# Reshaping an antibody Fv against ISG20L2

The target was ISG20L2 (UniProt Q9H9L3), represented by this sequence: PRKMVAIDCEMVGTGPKGHVSSLARCSIVNYNGDVLYDEYILPPCHIVDYRTRWSGIRKQHMVNATPFKIARGQILKILTGKIVVGHAIHNDFKALQYFHPKSLTRDTSHIPPLNRKADCPENATMSLKHLTKKLLNRDIQVGKSGHSSVEDAQATMELYKLVEVEWEEHLARNPP

The starting antibody Fv was: VH: QVQLVQSGAEVKKPGASVKVSCKASGYTFTDYYMHWVRQAPGQGLEWVGWINPDSGGTFYAQKFRGRVTMTRDTSISTAYMELSRLRSDDTAVYYCARGDYYYGYEFDLWGRGTLVTVSS VL: QAVLTQPPSVSGAPGQRVTISCTGSSSNIGAGYDVHWYQQLPGTAPKLLIYDNSNRPSGVPDRFSGSKSGTSASLAITGLQAEDEADYYCQSYDSSLSAWVFGGGTQLTVL

In silico complex, binder last:
Amino acid sequence: PRKMVAIDCEMVGTGPKGHVSSLARCSIVNYNGDVLYDEYILPPCHIVDYRTRWSGIRKQHMVNATPFKIARGQILKILTGKIVVGHAIHNDFKALQYFHPKSLTRDTSHIPPLNRKADCPENATMSLKHLTKKLLNRDIQVGKSGHSSVEDAQATMELYKLVEVEWEEHLARNPP
Amino acid sequence: QVQLVQSGAEVKKPGASVKVSCKASGYTFTDYYMHWVRQAPGQGLEWVGWINPDSGGTFYAQKFRGRVTMTRDTSISTAYMELSRLRSDDTAVYYCARGDYYYGYEFDLWGRGTLVTVSS
Amino acid sequence: QAVLTQPPSVSGAPGQRVTISCTGSSSNIGAGYDVHWYQQLPGTAPKLLIYDNSNRPSGVPDRFSGSKSGTSASLAITGLQAEDEADYYCQSYDSSLSAWVFGGGTQLTVL
Repeated sequence: PRKMVAIDCEMVGTGPKGHVSSLARCSIVNYNGDVLYDEYILPPCHIVDYRTRWSGIRKQHMVNATPFKIARGQILKILTGKIVVGHAIHNDFKALQYFHPKSLTRDTSHIPPLNRKADCPENATMSLKHLTKKLLNRDIQVGKSGHSSVEDAQATMELYKLVEVEWEEHLARNPP
Repeated sequence: QVQLVQSGAEVKKPGASVKVSCKASGYTFTDYYMHWVRQAPGQGLEWVGWINPDSGGTFYAQKFRGRVTMTRDTSISTAYMELSRLRSDDTAVYYCARGDYYYGYEFDLWGRGTLVTVSS
Repeated sequence: QAVLTQPPSVSGAPGQRVTISCTGSSSNIGAGYDVHWYQQLPGTAPKLLIYDNSNRPSGVPDRFSGSKSGTSASLAITGLQAEDEADYYCQSYDSSLSAWVFGGGTQLTVL
């Protein structure tokens, strides 16, 4: 059976000078955009830089956040056996310390038919914000309080649906 | 059953190093942070740092950076704390304590402590 | 010295109520970080008494209770008993120090 979810993650800075990206929020939505998972996640290392302008993460969010190891287990149970859609999704998998099978992964930042629909060069890496505005007539990531991973996951699923039939057929003919 | 068993008391001279061990039993060692806390005679508790036994990642209180190293051996469920360039004011009981990984990082299980005496 | 401030000592008679205060700042308790309490009986390791401000672990009597407000926390002990004579420490996280921090400890004497 066709089961598809979209994922988006927000990261904070850990490690020396805050240069390591560590998972601090993860949102997963189903095909209809319903929220299946949305948790703040406590990194296993000290947070050096909350990166709040982009991440939306504040120290209060970490007070009762789900520890990384537990959150990772919960997330992987949801992803297992499903087609997982994301935008620049390799960053999300890196933060999860997990890489989903390529045959079940869909990255809206690297789908040439999606770029064509947006009147963008087929091989360009377009931001989620740009594609969402062009193709869905919706503004996301508005303001300076940071991104919403729920909003971004929902937008990612809607974008994929625009090219789903064509791209799934392409992948069937050209397995990764 | 669920317990932390620490190595025995140590007597050291200034400038030496000490390595204290903490063996976990009765729970999954890699699921919980291990913290180290010391208590000088007649004094309060002072946090030294933590190690994540799963990743090996560490974080030390600023006062101890450059002198403390925390390691672990997951095959024997044992955490270690090594403190170098010892001074007389490092004389303390050194505790390992399991941090609840889930919320709050409260220390719900403590070893009995290891007395380290630094004297000339 | 200690980041969190506790009175050095408190005393009470059997059956009475005592409270132990724990005063922090905007970088720890005031930033929303939880407060935990430990009991240390003479010659023993500390034992978790209260976690996440007000929760009791299994085996801790309900005469021990905790609360948090603003930049401070409080441990209350009702029905004081002789075996409650111990040192009590509060603990939280401090974002400016990037460290778990303890109060200086409070010696409880049961008269």

The site centred on a target loop running from Gln97 to Leu104, which presented aromatic Phe99 and basic Lys102. Helices contributed Arg72, His90 and Lys94, and other loops added Val20, Thr80, His110 and Pro176.

Nothing here was measured; all structures and outcomes were computed. Antibody residues carry HC (heavy chain) or LC (light chain), and unprefixed residues belong to the target. Numbering is sequential along each chain, not by an antibody scheme. Each candidate was built on, and compared with, the best design at that point, called the parent sequence.

## CDR-H3 and the light-chain loops

The first candidate, HC Y102S with LC S95Y, left predicted binding as poor as at the start. It removed an aromatic ring from CDR-H3 and added one to CDR-L3. Neither it nor the starting antibody settled into a reliable orientation on the target, so there were no contacts to interpret.

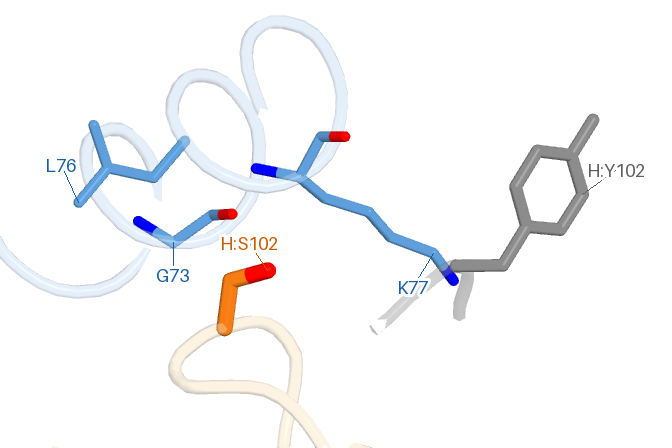
HC Y102S near Gly73, Leu76 and Lys77, with the parent overlaid on the candidate's pose, the old side chain gray, the new one orange and target residues blue. Dashes in these pictures mark polar contacts in a single prediction; a bond that most other predictions lack is treated as absent in the text.

With LC S95F/S98E, modelled binding stayed equally poor. These swaps gave CDR-L3 a hydrophobic ring and a negative charge in place of two serines, but the docking remained uncertain.

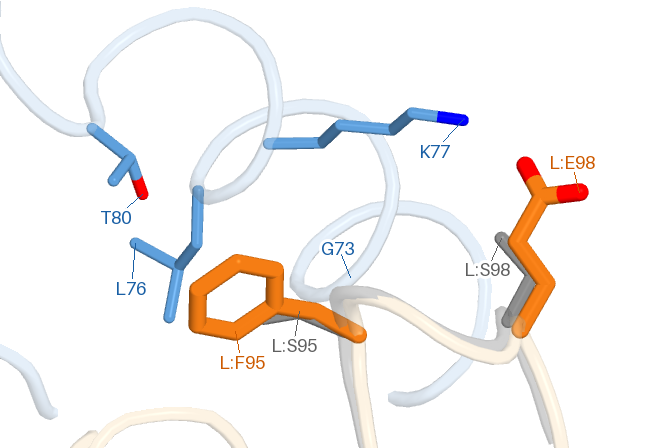
LC S95F/S98E with Gly73, Leu76, Lys77 and Thr80, the parent superposed on the new pose.

The model found that HC D100L/Y102S with LC S98E left the interface no better. CDR-H3 lost an acid and a ring while CDR-L3 gained an acid, and again no dependable binding mode emerged.

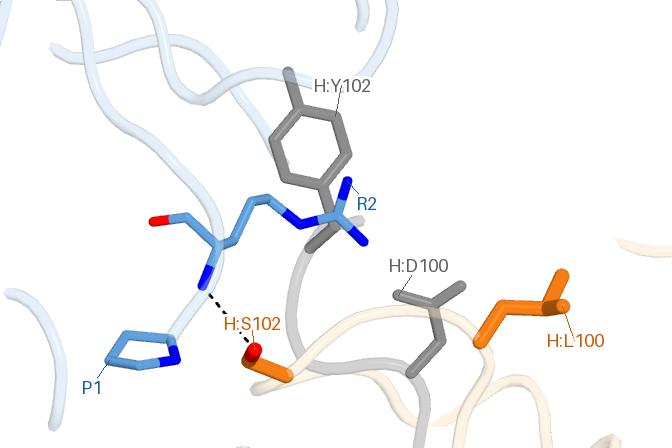
HC D100L/Y102S with Pro1 and Arg2, the parent overlaid on the new pose.

Grafting HC Y102S and LC G32D onto the parent sequence left its predicted grip unchanged. Replacing a flexible CDR-L1 glycine with aspartate, alongside the smaller CDR-H3 side chain, did not define a position on the target.

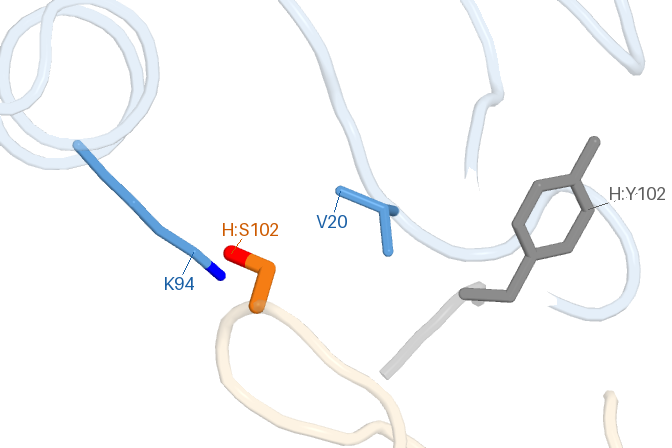
HC Y102S with Val20 and Lys94, the parent superposed on the new pose.

Next came HC G99E/Y102S with LC S98E, which also left predicted binding poor. An added glutamate in each CDR3 failed to settle the docking, suggesting that negative charge was not enough in itself. The starting antibody remained the parent sequence.

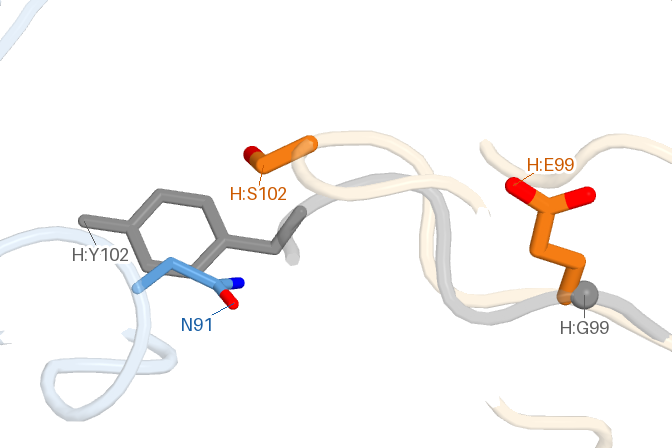
HC G99E/Y102S with Asn91, the parent overlaid on the new pose.

## CDR-H2, CDR-L3 and their surroundings

With HC N52D/R65E and LC N53Y/S95F, modelled binding rose sharply, and this candidate became the parent sequence. The antibody now adopted a well-defined pose. HC Asp52 in CDR-H2 formed a salt bridge with Lys94, which the neutral asparagine could not have done, and LC Phe95 in CDR-L3 rested against Thr80, offering more nonpolar surface than serine.

Neither HC Glu65 in the framework nor LC Tyr53 in CDR-L2 touched the target consistently. LC S95F had already appeared without benefit, so HC N52D looked the likeliest driver, although it was never tested alone.

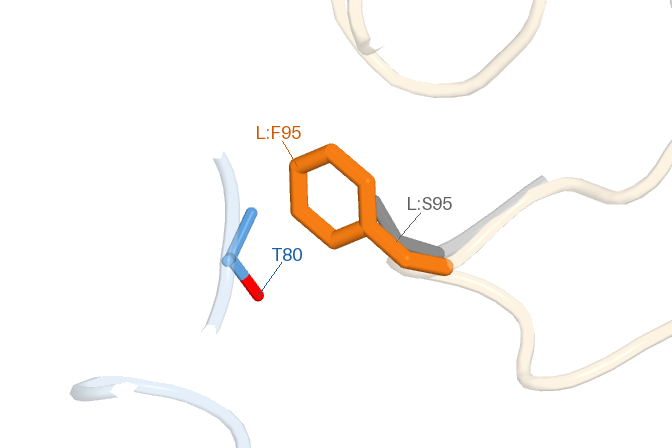
LC S95F beside Thr80, the parent superposed on the new pose.

The model indicated that HC W50E/G104Y with LC G32L/S98D greatly weakened the interface, and the candidate was dropped. The defined pose disappeared. In the parent, HC Trp50 of CDR-H2 had lain against Gln97 and Phe99, a broad contact that glutamate would struggle to replace.

The other contacts had been light: HC Gly104 with Lys102, LC Gly32 with Pro101 and Ser103, and LC Ser98 with Arg72. Losing the indole was a plausible cause, but so was putting bulky side chains where glycines had approached the central loop.

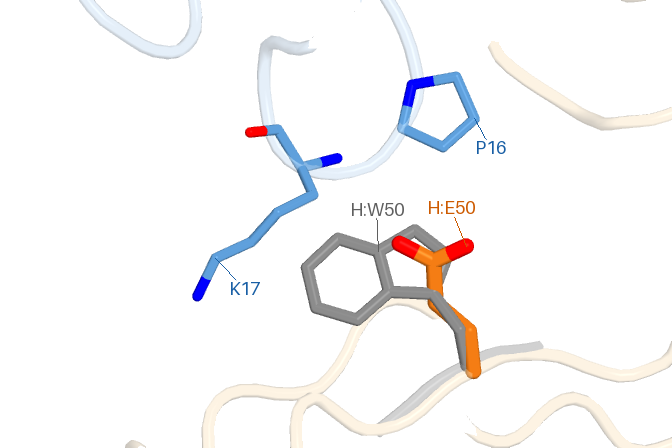
HC W50E with Pro16 and Lys17, the parent overlaid on the new pose.

Grafting HC G57T/Y102S and LC Y53N/S98E onto the parent sequence improved its predicted grip, and all four swaps were carried forward. LC Glu98 made a salt bridge with Arg72, which the short, neutral serine had only grazed. HC Thr57 in CDR-H2 packed against Gln97, where glycine had made no lasting contact.

HC Ser102 still met His90, as the tyrosine had, and LC position 53 stayed clear of the target on reverting to asparagine. HC Phe59 lost its contact with Arg72. The new charge pair and packing could have explained the gain, but their contributions were not separated.

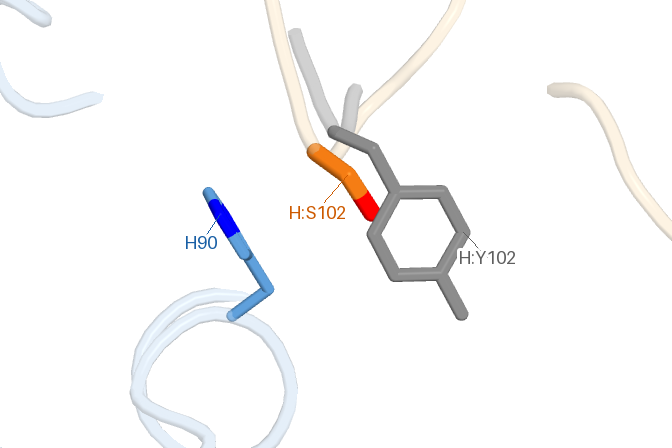
HC Y102S beside His90.

The next candidate, HC S55A/T57G with LC H36Y, made predicted binding much worse and was discarded. HC Ser55 in CDR-H2 had packed against Val20, whereas alanine, lacking the hydroxyl, only brushed it. HC Gly57 gave up the Gln97 contact, and HC Tyr33 came away from Lys94. In CDR-L1, LC Tyr36 just reached Lys102, where histidine had made no stable contact. A loosened CDR-H2 was one reasonable reading.

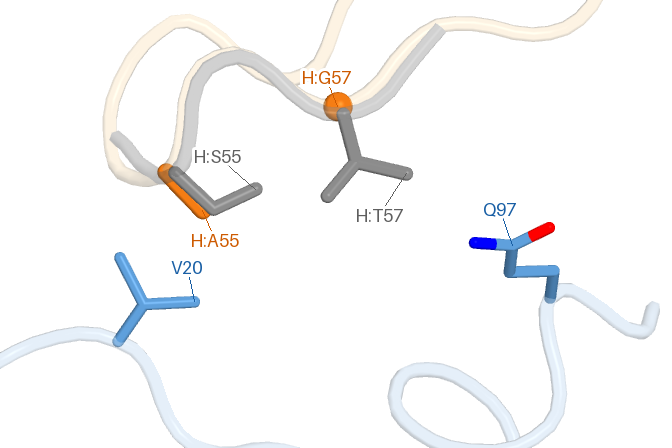
HC S55A/T57G with Val20 and Gln97.

With HC T28S/T57G and LC H36Y, modelled binding held about steady, and the parent sequence was kept. HC position 28 in CDR-H1 and LC position 36 had no persistent contacts before or after. The packing against Gln97 and that of HC Tyr33 against Lys94 were lost again, but HC Asp54 gained a salt bridge to Lys94 and HC Tyr103 a backbone hydrogen bond to Lys102, perhaps in compensation.

Because HC T57G and LC H36Y were tolerated here, suspicion for the preceding drop fell on HC S55A.

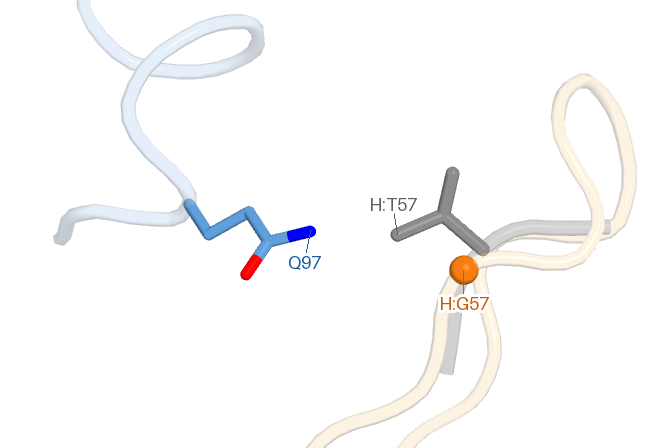
HC T57G beside Gln97.

The model suggested that HC T57G/G99H with LC H36Y probably weakened the interface, so the candidate was set aside. HC Gly99 in CDR-H3 had not engaged the target; histidine there grazed Phe99, and the antibody shifted. LC Tyr36 brushed Lys102, while HC position 57 again lost Gln97 and HC Tyr33 lost Lys94. Histidine was the distinguishing swap, and its ring may have needed more room than the base of the loop offered.

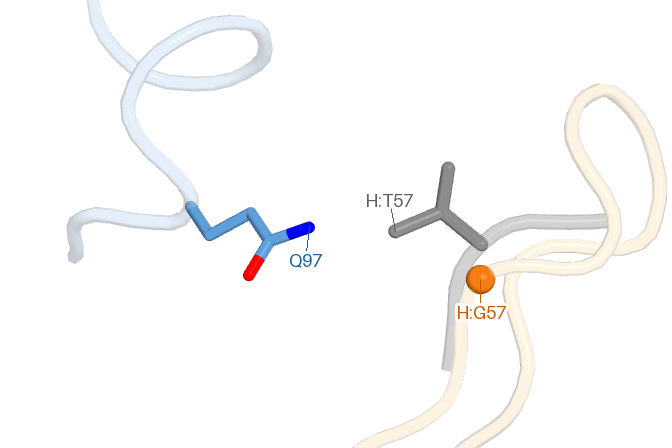
HC T57G shown with Gln97.

## Along the central loop and the His90 helix

Grafting HC D31N and LC D34E onto the parent sequence improved its predicted grip, and both swaps were retained. LC Asp34 in CDR-L1 had scarcely reached Lys102. Glutamate, one methylene longer, packed against that lysine and hydrogen-bonded to the backbone of Lys102 and Ser103. LC Asp52 in CDR-L2 also picked up a contact with Pro176.

HC position 31 in CDR-H1 made no consistent contact in either form, so the glutamate's extra reach was the more likely explanation.

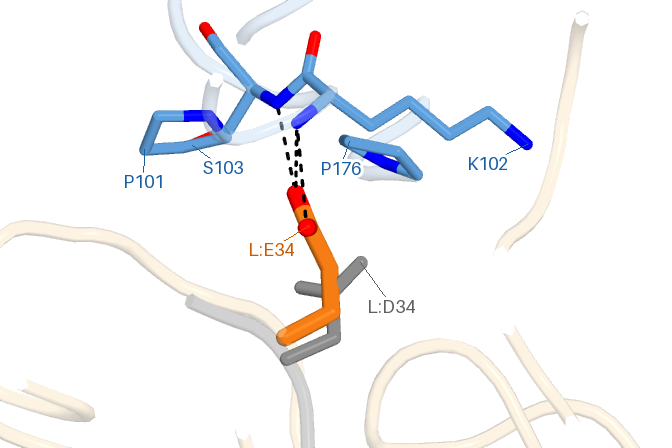
LC D34E with Pro101, Lys102, Ser103 and Pro176.

Then came HC Y101W, which left predicted binding about the same and was not adopted. This CDR-H3 tyrosine had packed against Lys94, and the larger indole covered His90 as well. HC Tyr103 gained packing and a hydrogen bond with His90, while LC Asp52 lost Pro176. Either ring apparently served against the lysine, and the added contacts brought no net benefit.

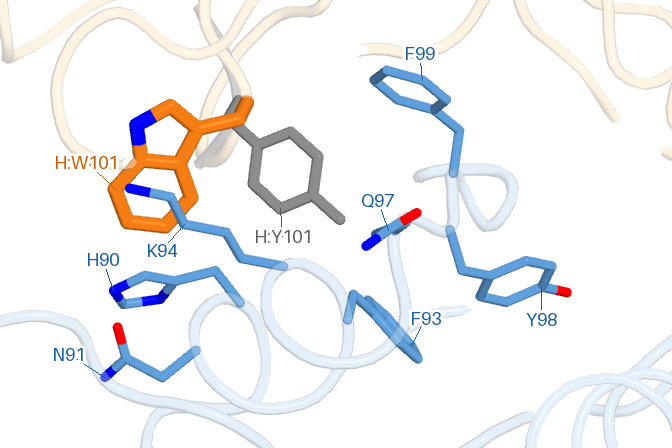
HC Y101W amid target residues including His90, Lys94, Gln97 and Phe99.

With HC T57G and LC H36Y/F95I, modelled binding again held roughly steady, leaving the parent sequence in place. LC Ile95 packed against Tyr98, where phenylalanine had met Thr80, suggesting that this position could accept different hydrophobic shapes. HC Gly57 lost Gln97 and LC Tyr36 grazed Lys102. Elsewhere, HC Asp54 formed a salt bridge with Lys94 and LC Asp52 packed against Lys102, possibly offsetting the loss.

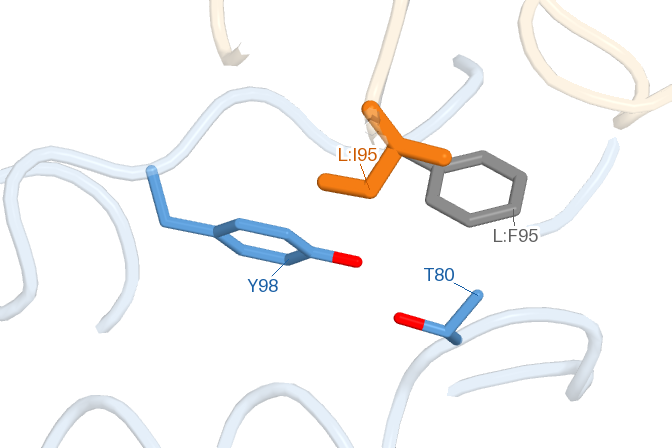
LC F95I with Thr80 and Tyr98.

## The assembled interface

The best design carried HC D31N/N52D/G57T/R65E/Y102S and LC D34E/S95F/S98E. It was predicted to bind far better than the start, with a confidently modelled interface.

Its sequence was: VH: QVQLVQSGAEVKKPGASVKVSCKASGYTFTNYYMHWVRQAPGQGLEWVGWIDPDSGTTFYAQKFEGRVTMTRDTSISTAYMELSRLRSDDTAVYYCARGDYSYGYEFDLWGRGTLVTVSS VL: QAVLTQPPSVSGAPGQRVTISCTGSSSNIGAGYEVHWYQQLPGTAPKLLIYDNSNRPSGVPDRFSGSKSGTSASLAITGLQAEDEADYYCQSYDFSLEAWVFGGGTQLTVL

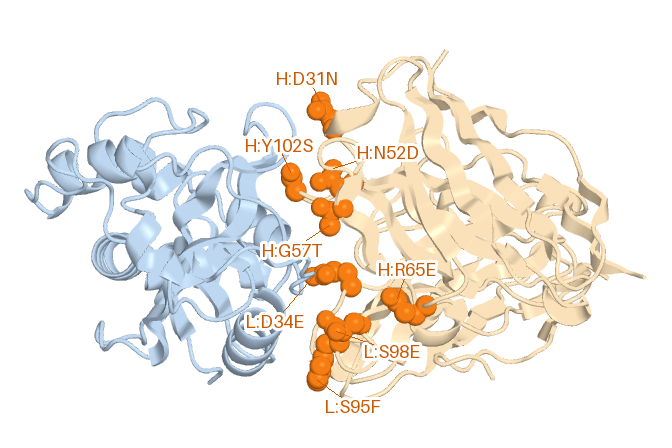
The whole final complex, with the target pale blue, the antibody pale orange and side chains that differ from the start as orange spheres.

The predictions favored an aromatic enclosure for Phe99, built from HC Tyr33, HC Trp50, HC Tyr105, LC Tyr33, LC Tyr93 and LC Trp100. All were present from the start, so they evidently needed support. In the best design, acids met specific basic residues: HC Asp52 paired with Lys94, LC Glu98 with Arg72 and LC Asp52 with Lys102. LC Glu34, LC Tyr33 and HC Tyr105 hydrogen-bonded to the central loop's backbone, while HC Tyr103 engaged Lys102 and His110.

Around that core, the predictions favored serine at HC 55 against Val20, and accepted tyrosine or tryptophan at HC 101 and phenylalanine or isoleucine at LC 95. HC Thr57 packed against Gln97 but appeared dispensable. They disfavored candidates that replaced HC Trp50 with an acid, trimmed HC Ser55 to alanine, or added bulk at HC Gly104, LC Gly32 and, less certainly, HC Gly99. Each of those cautions rested on swaps made in combination.